The target is a response regulator from Rhodocyclales, possibly a single domain of it.

Target sequence: MPSPATILLVDDSRASRMLCASVMRSQRPDLNLLEAGNGEAALEILSTARPDLAVLDMNMPGISGLELAEKIRVSHPDITLALLTANVQEAIQRRAAGLGVRFFRKPIGEAVISDILQLLD

Starting nanobody, numbered sequentially like the target: QVQLQESGGGLVQAGGSLRLSCAASGTIGSIILSGWYRQAPGKERELVASILSGGSTNYADSVKGRFTISRDNAKNTVYLQMNSLKPEDTAVYYCAVVEAEDPTDWDALDYWGQGTQVTVSS

Here is the predicted structure of the unmutated complex.
């Protein structure tokens, strides 16, 4: 059997990470989930782990989700990236597309999480 | 604002059972996730069991088949039935809920109980 897929969740909201994790596990019970509350913590995890998918919130203290995505594209170009955000401004969507980052809209629910998890397939 | 009151913890012999309860009170909006988390000394807090408002459940691998989460929506109460308890289940158990985002602010809000000690003796 192949190893379970590993997803890195990056969001400064503990409630959002709890909800994402629960919905993801309800749809795919064998996922390996890593969590970070900010961009610096996410980069620290990436120094020793290789997730298949990173799901990034846009609005975080310190570096934004897009700034984090830029850094990840340099250091780990093979990781699949998704931005999951309430911020739907067109400029953000264009920047995400330019980085090869898939864009998804909050609120967190079964449908959007299903679409995100399909990126693993 | 949601306040959570846990009950049902205590000391039990290995192989025994306990039932934890978590009653929510206060200004209760749309609870979308309820769960039980535990923290043993020197370890990080970990998920034990969760239940989404739609009824889907999730369990830590270490408790599958032994623990059951359930919810009574009329009483705004979440239960954790713990059977076949092992010494490694010893921890402080915390109830948590995640409430739906405010329509003007899409952030979810999490609320936590004070914790209840569960001790399983060998």
């Amino acid at each position: 059997m192949p190893s379970p897929a590993t997803i890195l969740l990056v969001d400064d909201s503990r409630a959002s990470r709890m909800l994402c994790a629960s919905v993801m596990r309800s749809q795919r019970p064998d996922l390996n989930l890593l969590e970070a509350g900010n961009g610096e913590a996410a980069l620290e995890i990436l120094s020793t782990a290789r997730p298949d998918l990173a799901v990034l919130d846009m609005n975080m203290p310190g570096i934004s989700g897009l700034e984090l995505a830029e850094k990840i594209r340099v250091s780990h170009p093979d990781i699949t990236l998704a931005l999951l955000t309430a911020n739907v401004q067109e400029a953000i969507q264009r920047r995400a597309a330019g980085l090869g980052v898939r864009f998804f809209r909050k609120p967190i629910g079964e449908a959007v999480i299903s679409d995100i998890l399909q990126l693993l397939d | 604002q949601v306040q959570l009151q846990e009950s049902g913890g205590g000391l039990v012999q290995a192989g025994g059972s306990l039932r934890l309860s978590c009653a929510a009170s206060g200004t209760i909006g749309s609870i979308i996730l309820s769960g039980w988390y535990r923290q043993a000394p020197g370890k990080e807090r970990e998920l034990v069991a969760s239940i989404l408002s739609g009824g889907s459940t999730n369990y830590a691998d270490s408790v599958k088949g032994r623990f059951t989460i359930s919810r009574d929506n009329a009483k705004n109460t979440v239960y954790l039935q713990m059977n076949s308890l092992k010494p490694e289940d010893t921890a402080v158990y915390y109830c948590a809920v995640v409430e739906a985002e405010d329509p003007t602010d899409w952030d979810a809000l999490d609320y936590w109980g004070q914790g209840t000690q569960v001790t399983v003796s060998s």

All structures and changes in binding described here were computed, not measured.

The first variant carried Ala108Leu in the binder's CDR3, where the alanine rested against the target's Ala15. Prediction placed it above the starting design, making it the running best. The leucine kept Ala15 and also reached the target's Leu19, probably covering greasy helix surface that a methyl group could not.

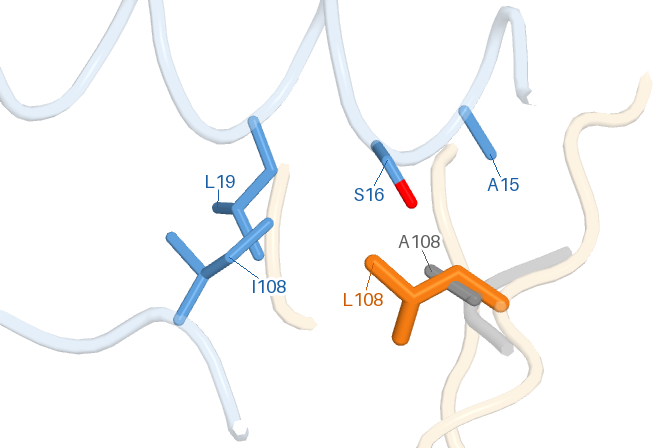
Ala108Leu beside target Ala15, Ser16, Leu19 and Ile108, with the old side chain gray, the new one orange and target residues blue. Throughout, dashed lines are the polar contacts of just the one model drawn; a bond that most other predictions lack is treated as absent in the text.

Next came Leu109Val and Asp110Asn, both in CDR3. Leu109 only grazed the target's Ala15, while Asp110 lay against Ala15 and Met18 and formed a salt bridge with Arg14. This variant was predicted to bind far worse and was dropped. The valine still grazed Ala15 and the asparagine kept the packing, but the salt bridge was gone. Losing the charge is the likeliest cause, though the two replacements were not separated.

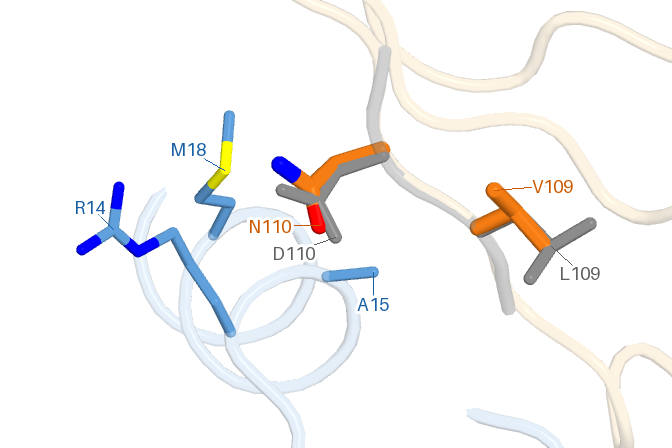
Asp110Asn and Leu109Val with target Arg14, Ala15 and Met18.

Ile32Leu in CDR1 was paired with Gly54Ser in CDR2. The isoleucine sat on the target's Leu19, and the glycine had no lasting contact. Here, modelled binding got better, and both replacements joined the running best. Leu32 stayed on Leu19, Ser54 brushed the target's Glu110, and the binder's Leu52 and Asn58 gained contacts with Ser22. A snugger fit along the helix may explain the gain, which could have come from either replacement.

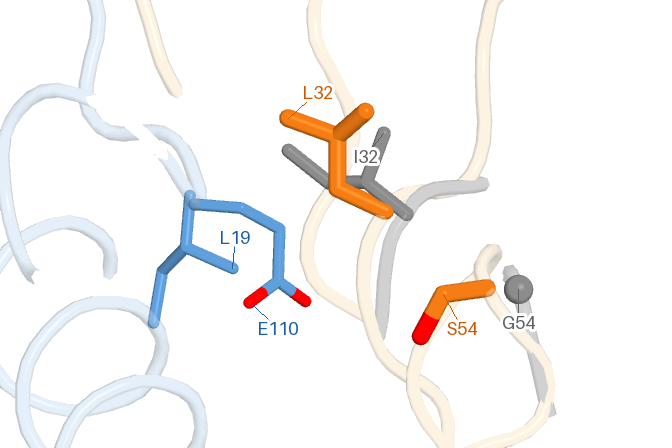
Ile32Leu and Gly54Ser with target Leu19 and Glu110.

Thr104Asp changed a CDR3 residue that had no regular partner on the target. The prediction was essentially no change in binding, so the running best stood. The aspartate found no partner either, and a new hydrogen bond from the binder's Asn58 to the target's Ser26 backbone brought no evident benefit.

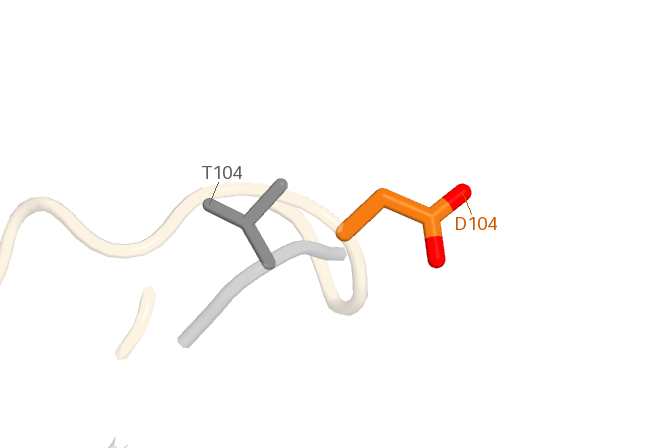
Thr104Asp, with no target residue near enough to draw.

Another variant combined Ser54Gly, Asn58Asp, Thr104Asp and Trp106Glu. Ser54 brushed the target's Glu110, Asn58 lay against Arg25 and hydrogen-bonded to the Ser22 backbone, Thr104 was free, and Trp106 rested on Ala86 and Lys106. Computed binding was about the same, and none of the replacements was kept. Asp58 traded the hydrogen bond for a salt bridge with Arg25, while the glutamate retained only Ala86 and Gly54 lost touch. Gains and losses may have cancelled.

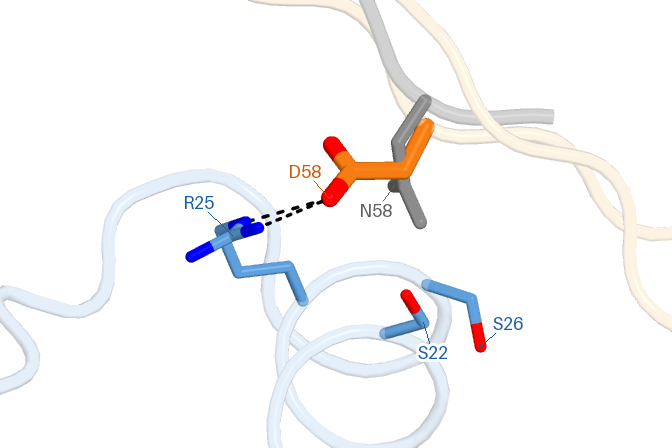
Asn58Asp with target Ser22, Arg25 and Ser26.

Ser50Gln in CDR2 came with Thr104Ser, Asp105Tyr and Asp110Tyr in CDR3. Ser50 and Asp105 lightly touched the target's Ser22 and Pro107 respectively, Thr104 was free, and Asp110 held the bridge to Arg14. Predicted affinity fell sharply, and the variant was discarded. It could not be placed reliably on the target, so its contacts are unknown. A bulky, neutral tyrosine cannot form that salt bridge, which makes position 110 one suspect among the four.

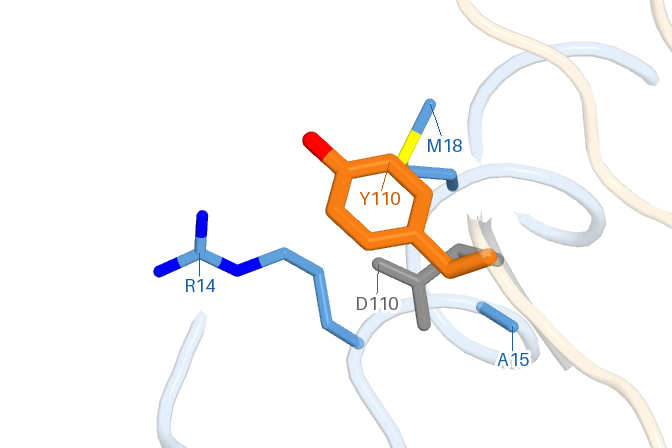
Asp110Tyr with target Arg14, Ala15 and Met18.

Leu32Gly, Ser54Lys, Trp106Tyr and Asp110Thr were then tried together. On the target, the old residues met Leu19, Glu110, the Ala86 and Lys106 pair, and the Arg14 patch, in that order. Prediction put this variant far below the running best, which was retained. No trustworthy binding arrangement emerged. Removing both the side chain that covered Leu19 and the charge that paired with Arg14 plausibly cost two anchors at once.

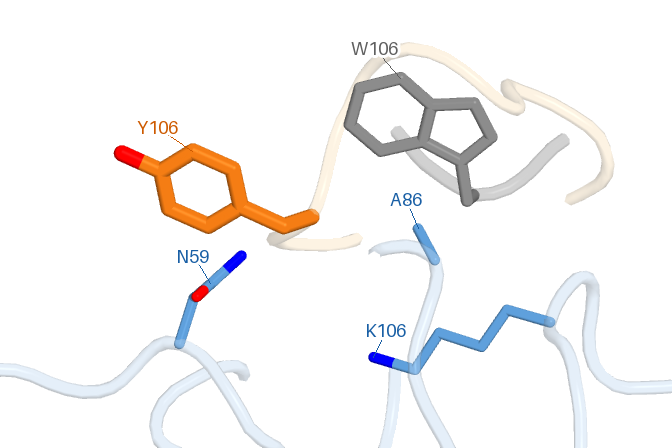
Trp106Tyr, with the variant overlaid on the earlier design's pose, near target Asn59, Ala86 and Lys106.

The next variant held Leu33Phe, Leu52Thr, Ser54Lys and Asp105Ile. Leu33, in CDR1, nestled against the target's Met18, Leu19 and Ser22, and Leu52 against Ser22 and Val23. Ser54 and Asp105 skimmed Glu110 and Pro107. The variant was expected to bind worse and was set aside. Phe33 kept all of the leucine's partners, but Thr52 only skimmed the helix, Lys54 and Ile105 made no lasting contact, and the binder's Leu108 left Leu19. Thinner hydrophobic packing may have outweighed a new hydrogen bond from the binder's Ser56 to Glu110.

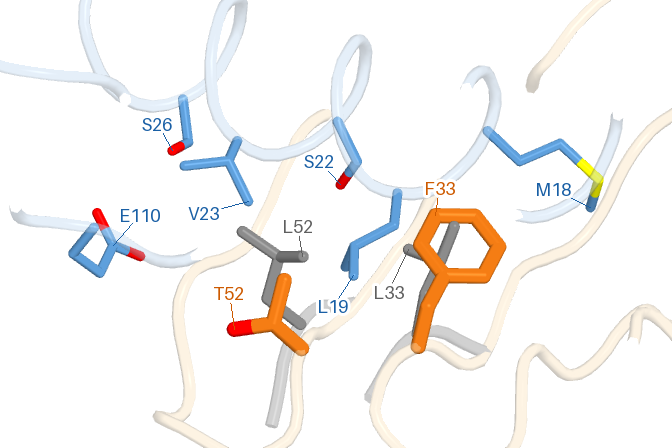
Leu33Phe and Leu52Thr with target Met18, Leu19, Ser22, Val23 and Glu110.

Trp106Ser, on its own, removed the large CDR3 ring lying on the target's Ala86 and Lys106. Modelled binding stayed about where it was, as did the running best. The serine made no regular contact, which suggests that the tryptophan had contributed little despite its size.

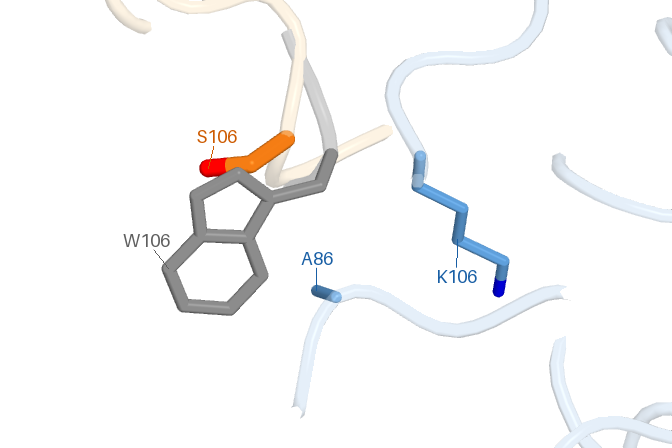
Trp106Ser with target Ala86 and Lys106.

Leu32Asp replaced the CDR1 residue covering the target's Leu19. The result was a far worse predicted binder, and the leucine stayed. No dependable model of the complex was obtained. An aspartate here would probably have to shed water against a hydrocarbon side chain that offers nothing to pair with its charge.

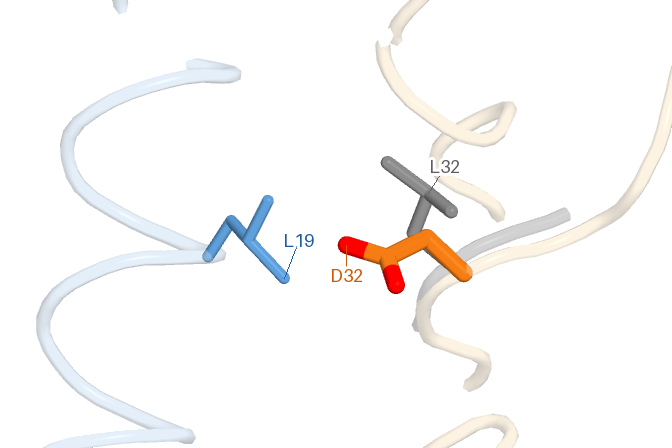
Leu32Asp, with the variant overlaid on the earlier design's pose, beside target Leu19.

Ser30Tyr, Asn58Tyr, Thr104Asp and Trp106Ser followed as a set. Ser30, in CDR1, and Thr104 were free of the target, Asn58 met Arg25 and the Ser22 backbone, and Trp106 met Ala86 and Lys106. Computed binding improved, and all four entered the running best. Tyr58 lay across Arg25 and Pro29, Asp104 grazed Pro107, Ser106 touched Lys106, and Tyr30 remained free. The binder's Leu52 now leaned on the target's Glu110, while Ser54 and Ser56 both hydrogen-bonded to it. Hydroxyls suit a carboxylate, so this CDR2 arrangement may have helped, but no single replacement can be credited.

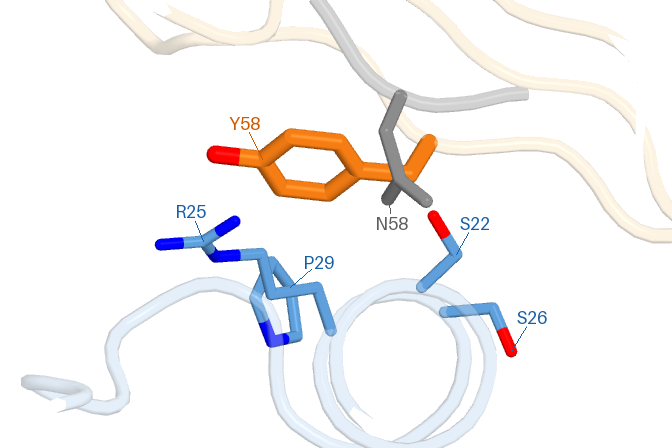
Asn58Tyr with target Ser22, Arg25, Ser26 and Pro29.

Leu32Ile, Leu33Val, Thr57Val and Tyr58Trp spanned CDR1 and CDR2. Leu32 covered the target's Leu19, Leu33 covered Met18, Leu19 and Ser22, Thr57 brushed Ser26, and Tyr58 lay on Arg25 and Pro29. Predicted affinity declined, and the variant was not kept. Ile32 and Trp58 preserved the packing, and the tryptophan added a hydrogen bond to the Pro29 backbone. However, the shorter Val33 missed Met18, Val57 lost touch, and Ser56 released Glu110. Those losses may have mattered more.

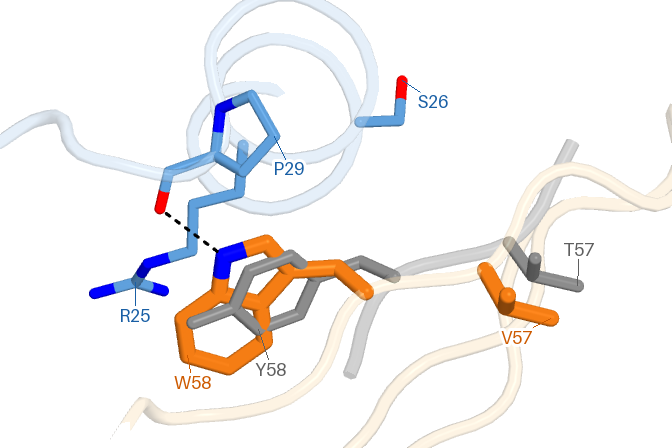
Tyr58Trp and Thr57Val with target Arg25, Ser26 and Pro29.

Ser56Arg, Tyr58Asp, Asp104Thr and Asp110Glu rearranged the binder's charges. Ser56 hydrogen-bonded to the target's Glu110, Tyr58 covered Arg25 and Pro29, Asp104 grazed Pro107, and Asp110 met Arg14, Ala15 and Met18. The variant landed below the running best in the predictions and was dropped. Arg56 bridged to the target's Glu110 and hydrogen-bonded to Ser26, while Asp58 bridged to Arg25 but lost Pro29. The binder's new glutamate kept the Arg14 bridge but lost Met18, and its Arg45 drew close to the like-charged Arg14. Surface salt bridges compete with water and perhaps could not repay the lost packing and added repulsion.

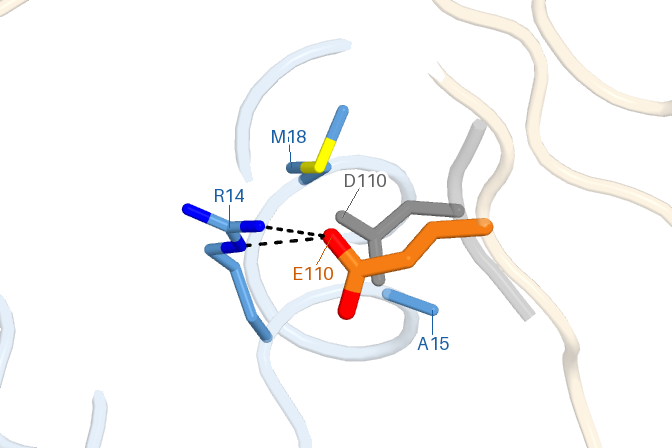
Asp110Glu with target Arg14, Ala15 and Met18.

Leu33Phe returned alongside Ala96Gly, Ser106Lys and Leu108Arg in CDR3. Leu33 sat on the target's Met18, Leu19 and Ser22, Ala96 skimmed Met18, Ser106 touched Lys106, and Leu108 covered Ala15, Ser16 and Leu19. This variant was predicted to bind much worse and went no further. Phe33 lost Leu19, Gly96 lost contact, the new lysine shifted to Ala86, and Arg108 made only glancing contacts. Putting a charge on this largely nonpolar patch and loosening the hold on Leu19 are plausible causes.

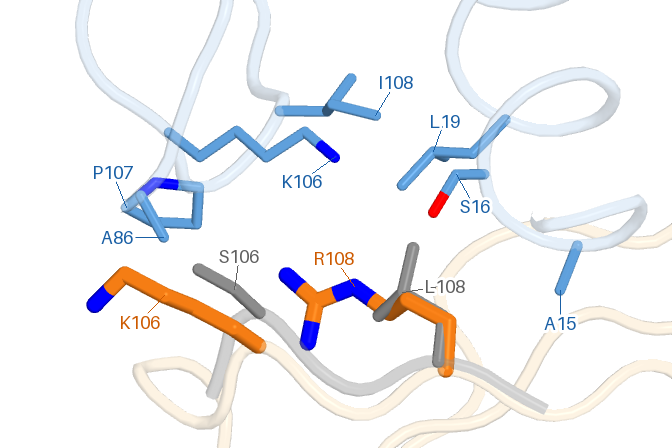
Leu108Arg and Ser106Lys with target Ala15, Ser16, Leu19, Ala86 and Lys106.

Tyr58Ala removed the CDR2 ring resting on the target's Arg25 and Pro29. Modelled binding remained much the same, leaving the running best in place. The alanine touched Arg25 and Ser26 but not Pro29, so the ring appears dispensable.

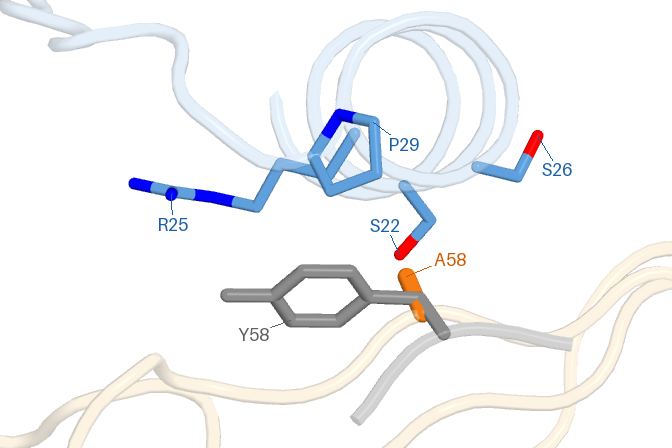
Tyr58Ala with target Ser22, Arg25, Ser26 and Pro29.

The best design overall carried Ser30Tyr, Ile32Leu, Gly54Ser, Asn58Tyr, Thr104Asp, Trp106Ser and Ala108Leu. It was predicted to bind far better than the starting nanobody, with a confidently modelled interface.

Its sequence: QVQLQESGGGLVQAGGSLRLSCAASGTIGYILLSGWYRQAPGKERELVASILSSGSTYYADSVKGRFTISRDNAKNTVYLQMNSLKPEDTAVYYCAVVEAEDPDDSDLLDYWGQGTQVTVSS

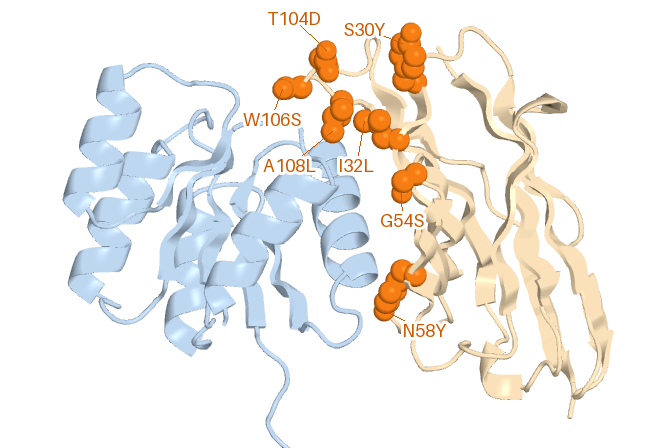
The final complex, with the target pale blue, the binder pale orange and side chains that differ from the start as orange spheres.

For this target, the predictions favor nonpolar cover over the helix face bearing Ala15, Met18, Leu19 and Val23. Binder leucines at 32, 33, 52 and 108 supplied it, supported by Tyr37, Val98 and Trp112. The evidence was clearest at 32 and 108, where single replacements changed the outcome.

Around that patch, the predictions favor an aspartate at binder position 110 facing the target's Arg14, and small hydroxyl side chains at 54 and 56 facing the target's Glu110. Every variant that replaced Asp110 fared worse, although each carried other changes too. Binder positions 58, 104 and 106 were tolerant. What the models discourage is placing charge against Leu19, shrinking the central leucines, or trading their packing for extra polar contacts at the rim.